Mutations in a minibinder against an archaeal B box protein

The target was a B box-type domain-containing protein from an archaeon, possibly a single domain of the full protein.

Target sequence: MKKEVTQNKWFCDVCEREGSYNGKCELCEKEFCYVCEFIGFNPTHIMICKDHQKDDKMKDCIRSFEEKWRKLKSDMKEELIRKLNERGTN

Starting binder, a helical chain of 70 residues: SAAVNAIRTAFKNGDLDLMEKYADEAIAGSDKEELKKAIRNYVKNVKNSDGDDAEFWFDKLVDLVMEILS

A model of the two together, with the target as the first chain:
Amino acid sequence: MKKEVTQNKWFCDVCEREGSYNGKCELCEKEFCYVCEFIGFNPTHIMICKDHQKDDKMKDCIRSFEEKWRKLKSDMKEELIRKLNERGTN
Amino acid sequence: SAAVNAIRTAFKNGDLDLMEKYADEAIAGSDKEELKKAIRNYVKNVKNSDGDDAEFWFDKLVDLVMEILS
């Protein structure tokens, strides 16, 4: 539950504790604090709150994204190394 | 603050390992463990992105370091 009071207090919509604003959830529009952020590994601008961590499909989606990202980076590195070795060994 | 300035200078120089070291040093004395975990995630996000995405997470990193130190 979020409140803005004349005393400049802000409450997280996820944990309902007084805290500091971090972001607004792309899925549910809740404003959340730094403790209530769902995605730990996130090389994007997408902000998702912890209310969605209970959804196993969401957890699988995030895990799949991280795996794909890491594989892409690894594949690009291997391709570059392979091309450099072709110049050097052939 | 001096800690924040060191973090910012390392980021601007592209020395992300030094940025991480300075962020870790800045928060080492704090007992706010949940916020320290968030800072470590933001460092990871900066290091694994580039351009506007890296700046987005860097800005959050700085904001949270300033909050921990306040």
């Amino acid at each position: 539950m979020k409140k803005e009071v004349t005393q400049n207090k802000w409450f997280c919509d996820v944990c309902e504790r007084e805290g500091s604003y971090n972001g607004k959830c792309e899925l549910c529009e809740k404003e959340f604090c730094y403790v209530c952020e769902f995605i730990g590994f996130n090389p994007t601008h997408i902000m998702i709150c912890k209310d969605h961590q209970k959804d196993d499909k969401m957890k699988d989606c995030i895990r799949s994204f991280e795996e794909k990202w890491r594989k892409l980076k690894s594949d690009m590195k291997e391709e570059l190394i392979r091309k450099l070795n072709e110049r050097g060994t052939n | 603050s001096a800690a924040v300035n060191a973090i910012r200078t390392a980021f601007k120089n592209g020395d992300l390992d030094l940025m991480e070291k300075y962020a870790d040093e800045a928060i080492a004395g704090s007992d706010k463990e949940e916020l320290k975990k968030a800072i470590r995630n933001y460092v990871k996000n900066v290091k694994n992105s580039d351009g506007d995405d890296a700046e987005f997470w860097f800005d959050k990193l700085v904001d949270l370091v300033m909050e921990i130190l306040s």

The site consisted mostly of target loop residues between Y34 and M47, together with S20 and the strand residue N22. The binder faced it with helices 3 and 4. All structures and binding effects below, however plausible, were computed rather than measured. Every mutation was in the binder, and the starting design served as the first running best.

1. F56N replaced a helix 4 phenylalanine that lay against target H45 and M47. With this mutation, the predicted verdict for binding was severe impairment. The variant could not be placed reliably on the target. A small polar amide was probably a poor substitute for a ring covering histidine and methionine side chains.

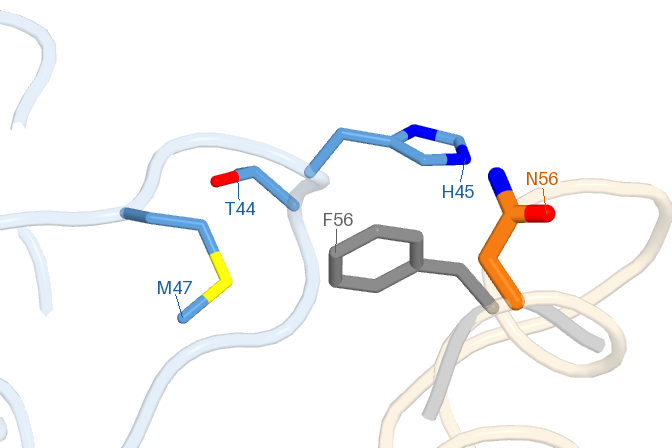
F56N overlaid on the earlier pose near target T44, H45 and M47, with the old side chain gray, the new one orange and target residues blue. Here and below, any dashes link polar atoms that lie close in one sampled model; the text goes by what most predictions agree on, which may be fewer bonds.

2. D53Y+W57S+L64M changed helix 4. D53 had touched target P43 and T44 and hydrogen-bonded to H45. W57 had rested on target E37, N42 and T44, bonding to the backbone of N42 and T44, while L64 had met target Y34. Relative to the running best, the set greatly weakened the modelled association. No dependable pose emerged. Losing the large indole was a plausible cause, although the mutations' effects could not be separated.

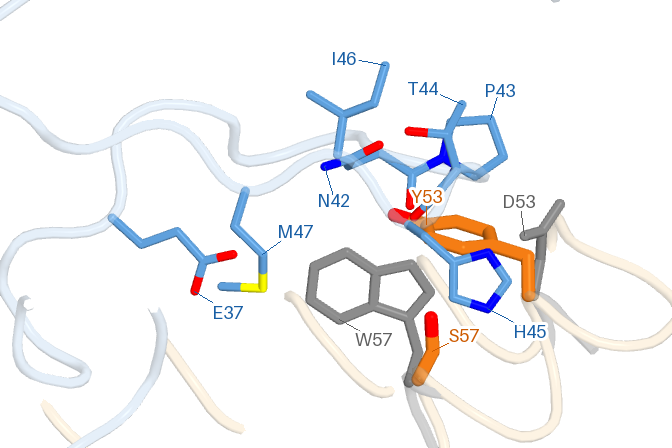
D53Y+W57S overlaid on the earlier pose, with target E37, N42, P43, T44 and H45.

3. D53F changed only the aspartate beside target P43, T44 and H45. The model suggested that it badly hindered recognition of the target, and the binding geometry was left uncertain. Phenylalanine could not accept a hydrogen bond from target H45, and its bulk may have crowded the loop, as may that of the tyrosine in variant 2.

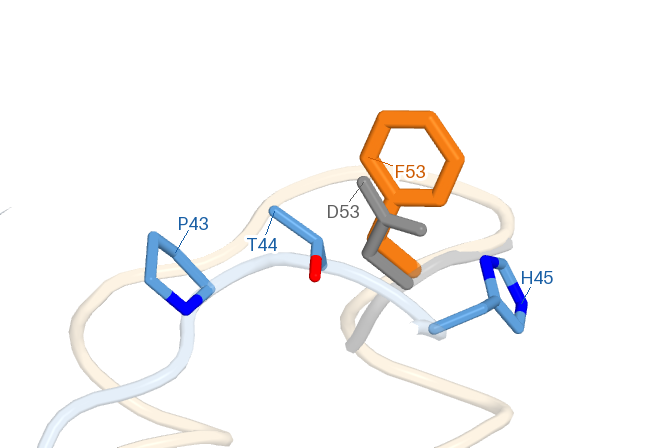
D53F overlaid on the earlier pose, with target P43, T44 and H45.

4. K60N shortened a helix 4 lysine that hydrogen-bonded to the side chain and backbone of target N22 and leaned on target M47. The computed verdict was a large impairment, with no trustworthy placement. Asparagine can form hydrogen bonds, but here it probably lacked the necessary reach or positive charge.

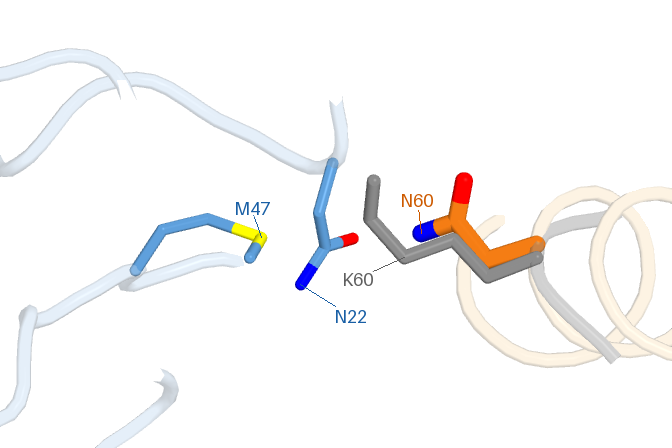
K60N overlaid on the earlier pose, with target N22 and M47.

5. Y42W+N45H+W57Y altered both interface helices. On helix 3, Y42 had hydrogen-bonded to target N22 and E37 and contacted Y34, and N45 had bonded to the backbone of target N42. W57 had engaged that same backbone from helix 4. Relative to the running best, the predicted association was far weaker, and no pose was credible. Keeping aromatic rings at binder positions 42 and 57 did not suffice in this combination, perhaps because the polar groups needed exact placement.

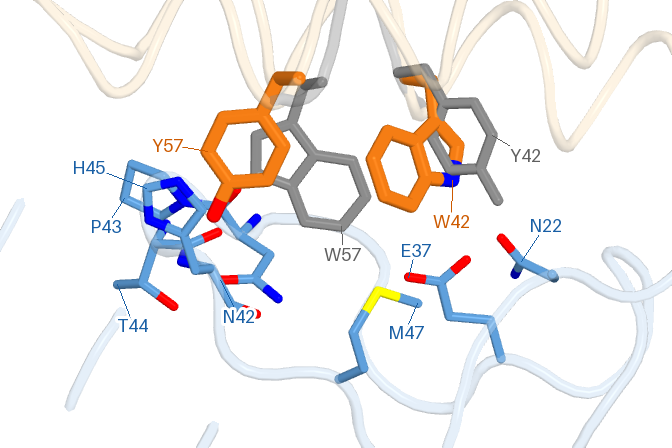
Y42W+W57Y overlaid on the earlier pose, with target N22, E37, N42 and T44.

6. W57K replaced only the tryptophan lying across target E37, N42 and T44. The model suggested that recognition suffered greatly, and it settled on no clear arrangement. The indole offered a broad, rigid surface along with hydrogen bonding to the loop backbone, a pairing that flexible lysine probably could not reproduce.

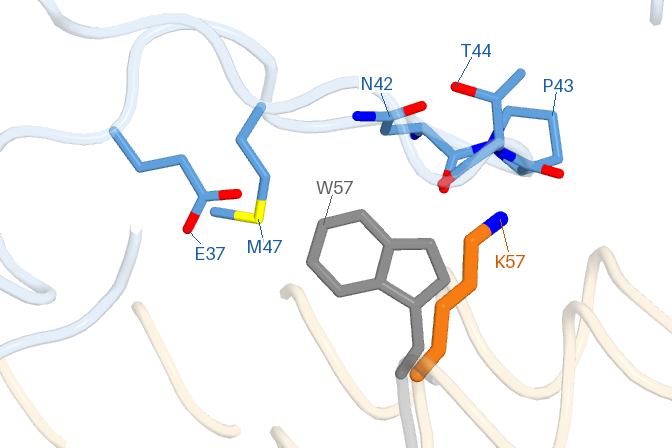
W57K overlaid on the earlier pose, with target E37, N42, P43, T44 and M47.

7. D52W+L64Y+E67D changed both ends of helix 4. The backbone of D52 had hydrogen-bonded to target H45, L64 had touched target Y34, and E67 had bonded to target S20. The verdict for predicted binding was heavy impairment. Without a reliable pose, crowding by the new rings could not be distinguished from lost reach at binder position 67.

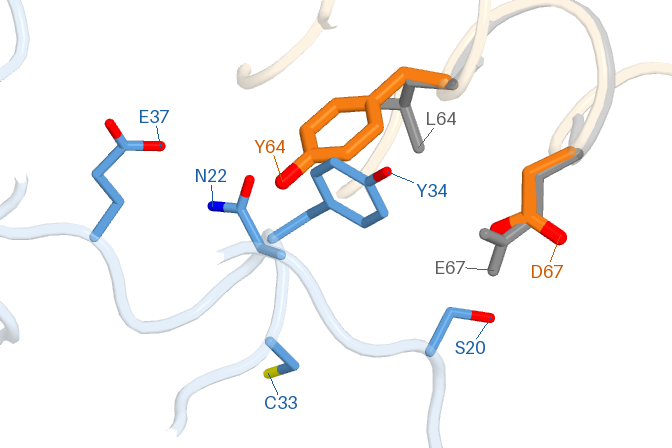
L64Y+E67D overlaid on the earlier pose, with target S20, N22 and Y34.

8. N45S trimmed the helix 3 asparagine that sat against target N42 and bonded to its backbone. Compared with the running best, the computed association weakened sharply, and the complex was poorly defined. The serine hydroxyl was presumably too close to the helix to reach the target backbone.

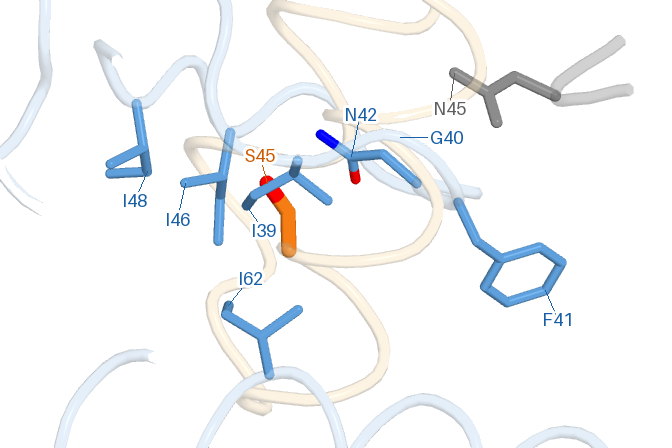
N45S overlaid on the earlier pose, with target I39, G40, F41 and N42.

9. N45K put a longer, charged residue at the same contact with target N42. The model suggested that this strongly hindered recognition, again without a convincing pose. As both shorter and longer replacements fared badly, the position appeared to need the size of asparagine and an amide able to donate and accept hydrogen bonds.

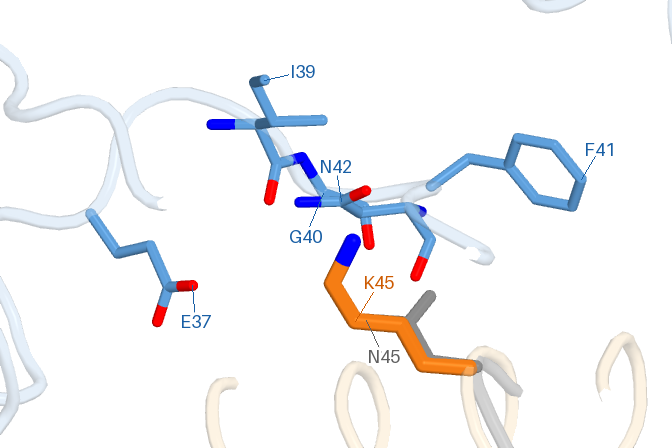
N45K overlaid on the earlier pose, with target E37, G40, F41 and N42.

10. E34D removed a methylene from a helix 3 glutamate that touched target V35. The predicted verdict was a large improvement, and this variant replaced the starting design as the running best. D34 still touched target V35, now joined by binder L35. Binder N41 traded packing against target G40 for a hydrogen bond to its backbone and a contact with target I39. Binder K44 lost target F41, and binder K60 lost its bond to the backbone of target N22. With charge unchanged, the shorter side chain may have let helix 3 settle better against the loop.

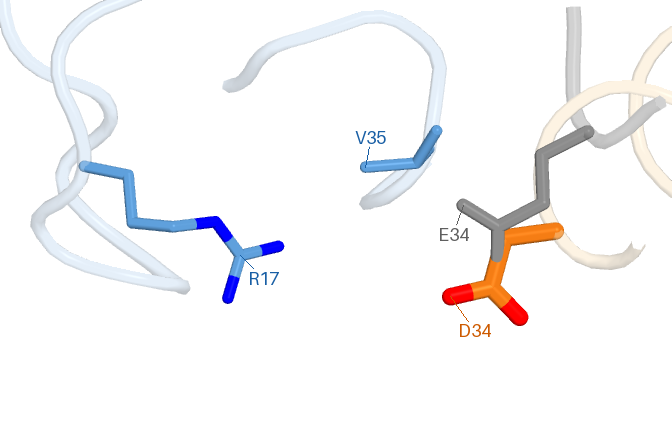
E34D with target R17 and V35.

11. L64I, made on the E34D background, swapped the leucine against target Y34 for its isomer. Relative to the running best, it greatly weakened the predicted association. I64 still met target Y34, so the contacts did not explain the loss. Branching nearer the backbone may have suited the helix less well.

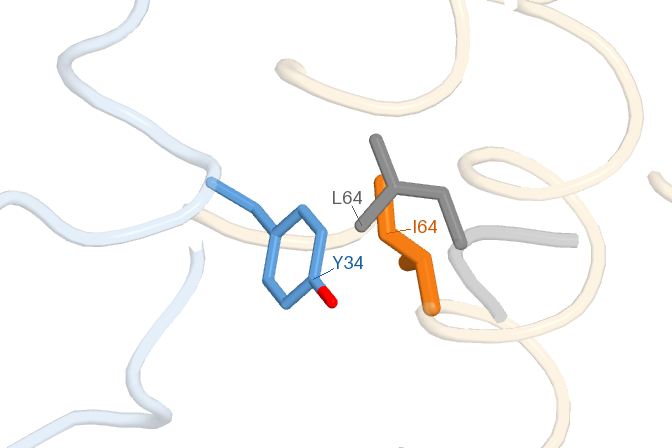
L64I with target Y34.

12. Y42R replaced the tyrosine that bonded to target N22 and E37 and lay against Y34. The model suggested much poorer recognition. R42 formed a salt bridge with target E37 but lost the other partners. Binder L35 shifted from target V35 to Y34, and binder N41 let go of target I39 and G40, although binder W57 gained target M47 and binder K60 regained the backbone of target N22. The charge pair apparently could not replace the ring packing and hydroxyl bonding of tyrosine.

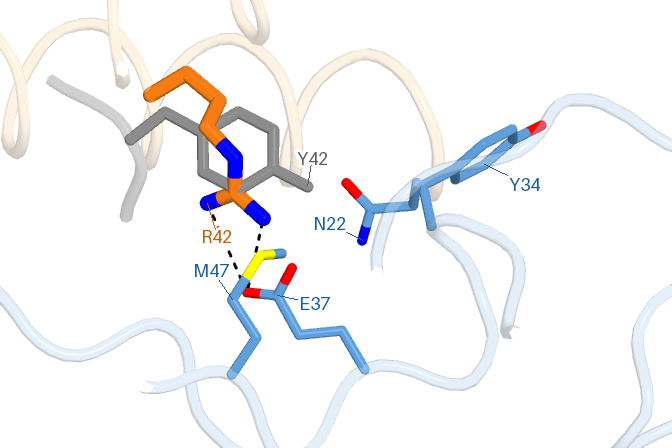
Y42R with target N22, Y34, E37 and M47.

13. K60Y removed a lysine that, in the running best, bonded to target N22, touched Y34 and formed a salt bridge with E37. The expected effect on binding was severe impairment, and no secure pose was found. Together with K60N, this suggested that the position needed a long, flexible, positive side chain.

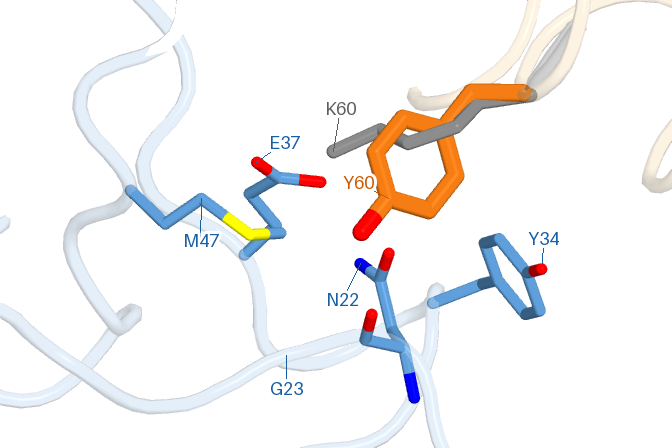
K60Y overlaid on the earlier pose, with target N22, Y34, E37 and M47.

14. A38K enlarged a helix 3 alanine that only grazed target Y34. Against the running best, the modelled association was far weaker. K38 reached target Y34, V35 and I39 and bonded to the backbone of E37. However, binder D34 lost target V35, binder Y42 lost its bond to target N22, and binder W57 came off target E37. The lysine seemed to gain its contacts by displacing more useful ones.

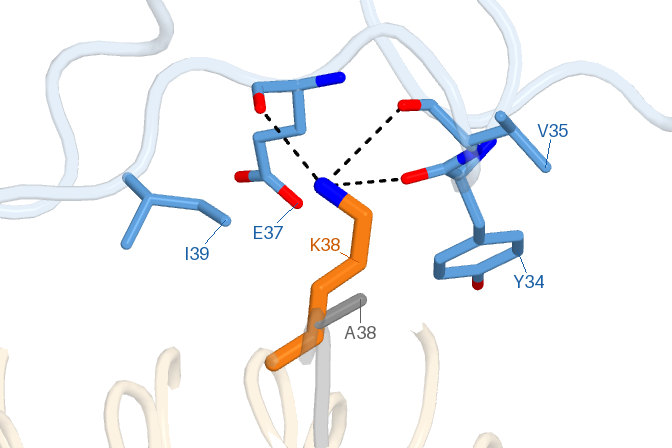
A38K with target Y34, V35, E37 and I39.

15. N41L+Y42M+W57L put nonpolar side chains at hydrogen-bonding positions. N41 had bonded to the target backbone at F38 and G40, Y42 to target N22 and E37, and W57 to the target backbone at N42 and T44. The model suggested that recognition was greatly hindered, and the binder's placement was unresolved. Hydrophobic surface alone probably could not satisfy the loop's exposed polar groups.

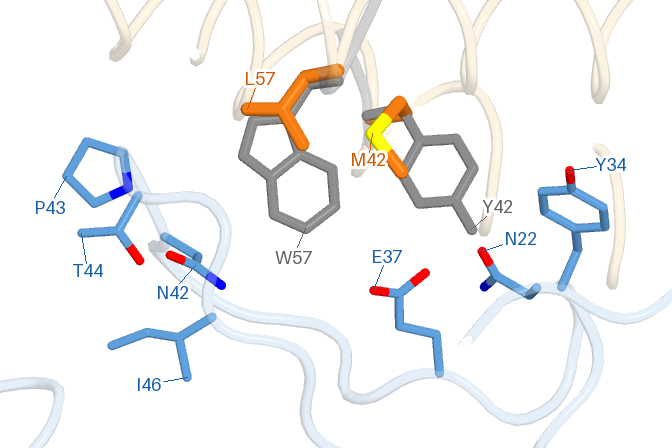
Y42M+W57L overlaid on the earlier pose, with target N22, Y34, E37, N42 and T44.

16. A38V+Y42A+W57L enlarged the alanine near target Y34 and removed the aromatic residues that lay against target E37. The computed verdict was a large impairment, with no reliable complex to inspect. This agreed with the single mutations at binder Y42 and W57, but left the effect of A38V itself unknown.

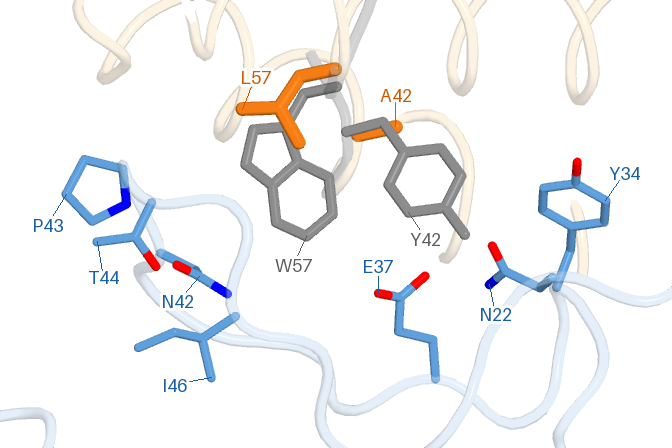
Y42A+W57L overlaid on the earlier pose, with target N22, Y34, E37, N42 and T44.

17. V65T introduced a hydroxyl at a helix 4 position with no persistent target contact. Relative to the running best, it strengthened the predicted association and was carried forward with E34D. T65 also made no lasting contact. Binder L35 gained target Y34, binder K60 exchanged target Y34 and E37 for M47 and the N22 backbone, and binder W57 lost target E37. The benefit was presumably indirect, perhaps through helix packing, since these exchanges did not clearly explain it.

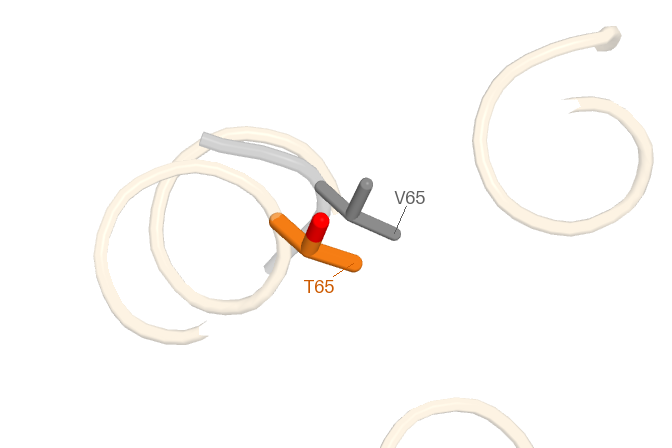
V65T, with no target residue close enough to be drawn.

18. L16A+D63H+S70N changed L16 in helix 2 and the terminal S70, neither in regular contact with the target, and D63 in helix 4, which brushed target Y34. The model suggested enhanced recognition, and the set was kept. H63 now rested against target Y34. Binder N41, Y42 and N45 gained bonds to the target backbone at F38, Y34 and G40, respectively. Binder L35 lost target Y34, binder Y42 stopped packing against target E37, and binder K60 released the backbone of target N22. Contact between the histidine and tyrosine rings was a plausible contributor, but no variant isolated it.

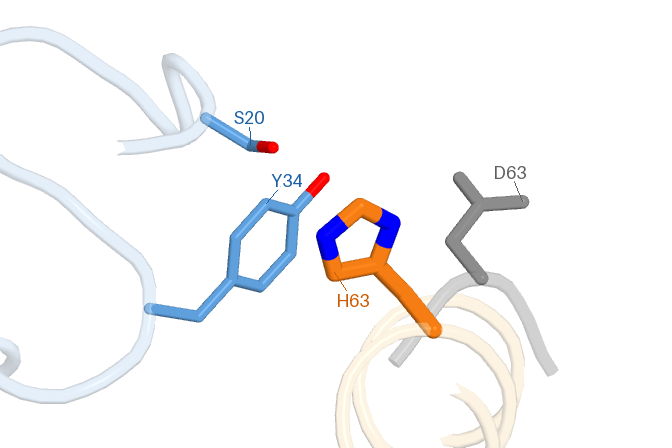
D63H with target S20 and Y34.

The best design overall was variant 18, which carried L16A+E34D+D63H+V65T+S70N. It was predicted to bind far better than the start, with a confidently modelled interface.

Final sequence: SAAVNAIRTAFKNGDADLMEKYADEAIAGSDKEDLKKAIRNYVKNVKNSDGDDAEFWFDKLVHLTMEILN

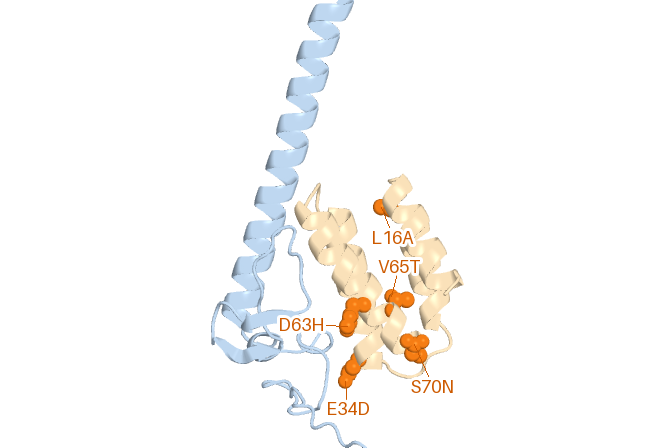
The final complex, with the target pale blue, the binder pale orange and side chains that differ from the start as orange spheres.

The predictions favored a binder that hydrogen-bonded to the target's loop backbone while covering the neighboring side chains. On helix 3, this meant amides at N41 and N45 for the backbone of target F38, G40 and N42, and a tyrosine at position 42 for target N22, Y34 and E37. On helix 4, it meant a small acidic D53 for target H45, an aromatic F56 over target H45 and M47, the W57 indole against target N42 and T44, and a long, positive K60 toward target N22 and E37.

Around these, the predictions preferred aspartate to glutamate at binder position 34, threonine to valine at 65, and leucine to isoleucine at 64, which shared target Y34 with binder H63. The final model also paired binder L35, K37, N48 and D50 with target V35, I39, R70 and K73, respectively, although those positions were never varied. The changes to avoid were a long side chain at binder position 38, a bulky ring at 53, loss of the aromatics at 42, 56 and 57, and replacement of N45 or K60. Neither extra contacts nor a new salt bridge improved predicted binding when existing hydrogen bonds and packing at binder Y42 and its neighbors were given up to make room for a long, charged residue.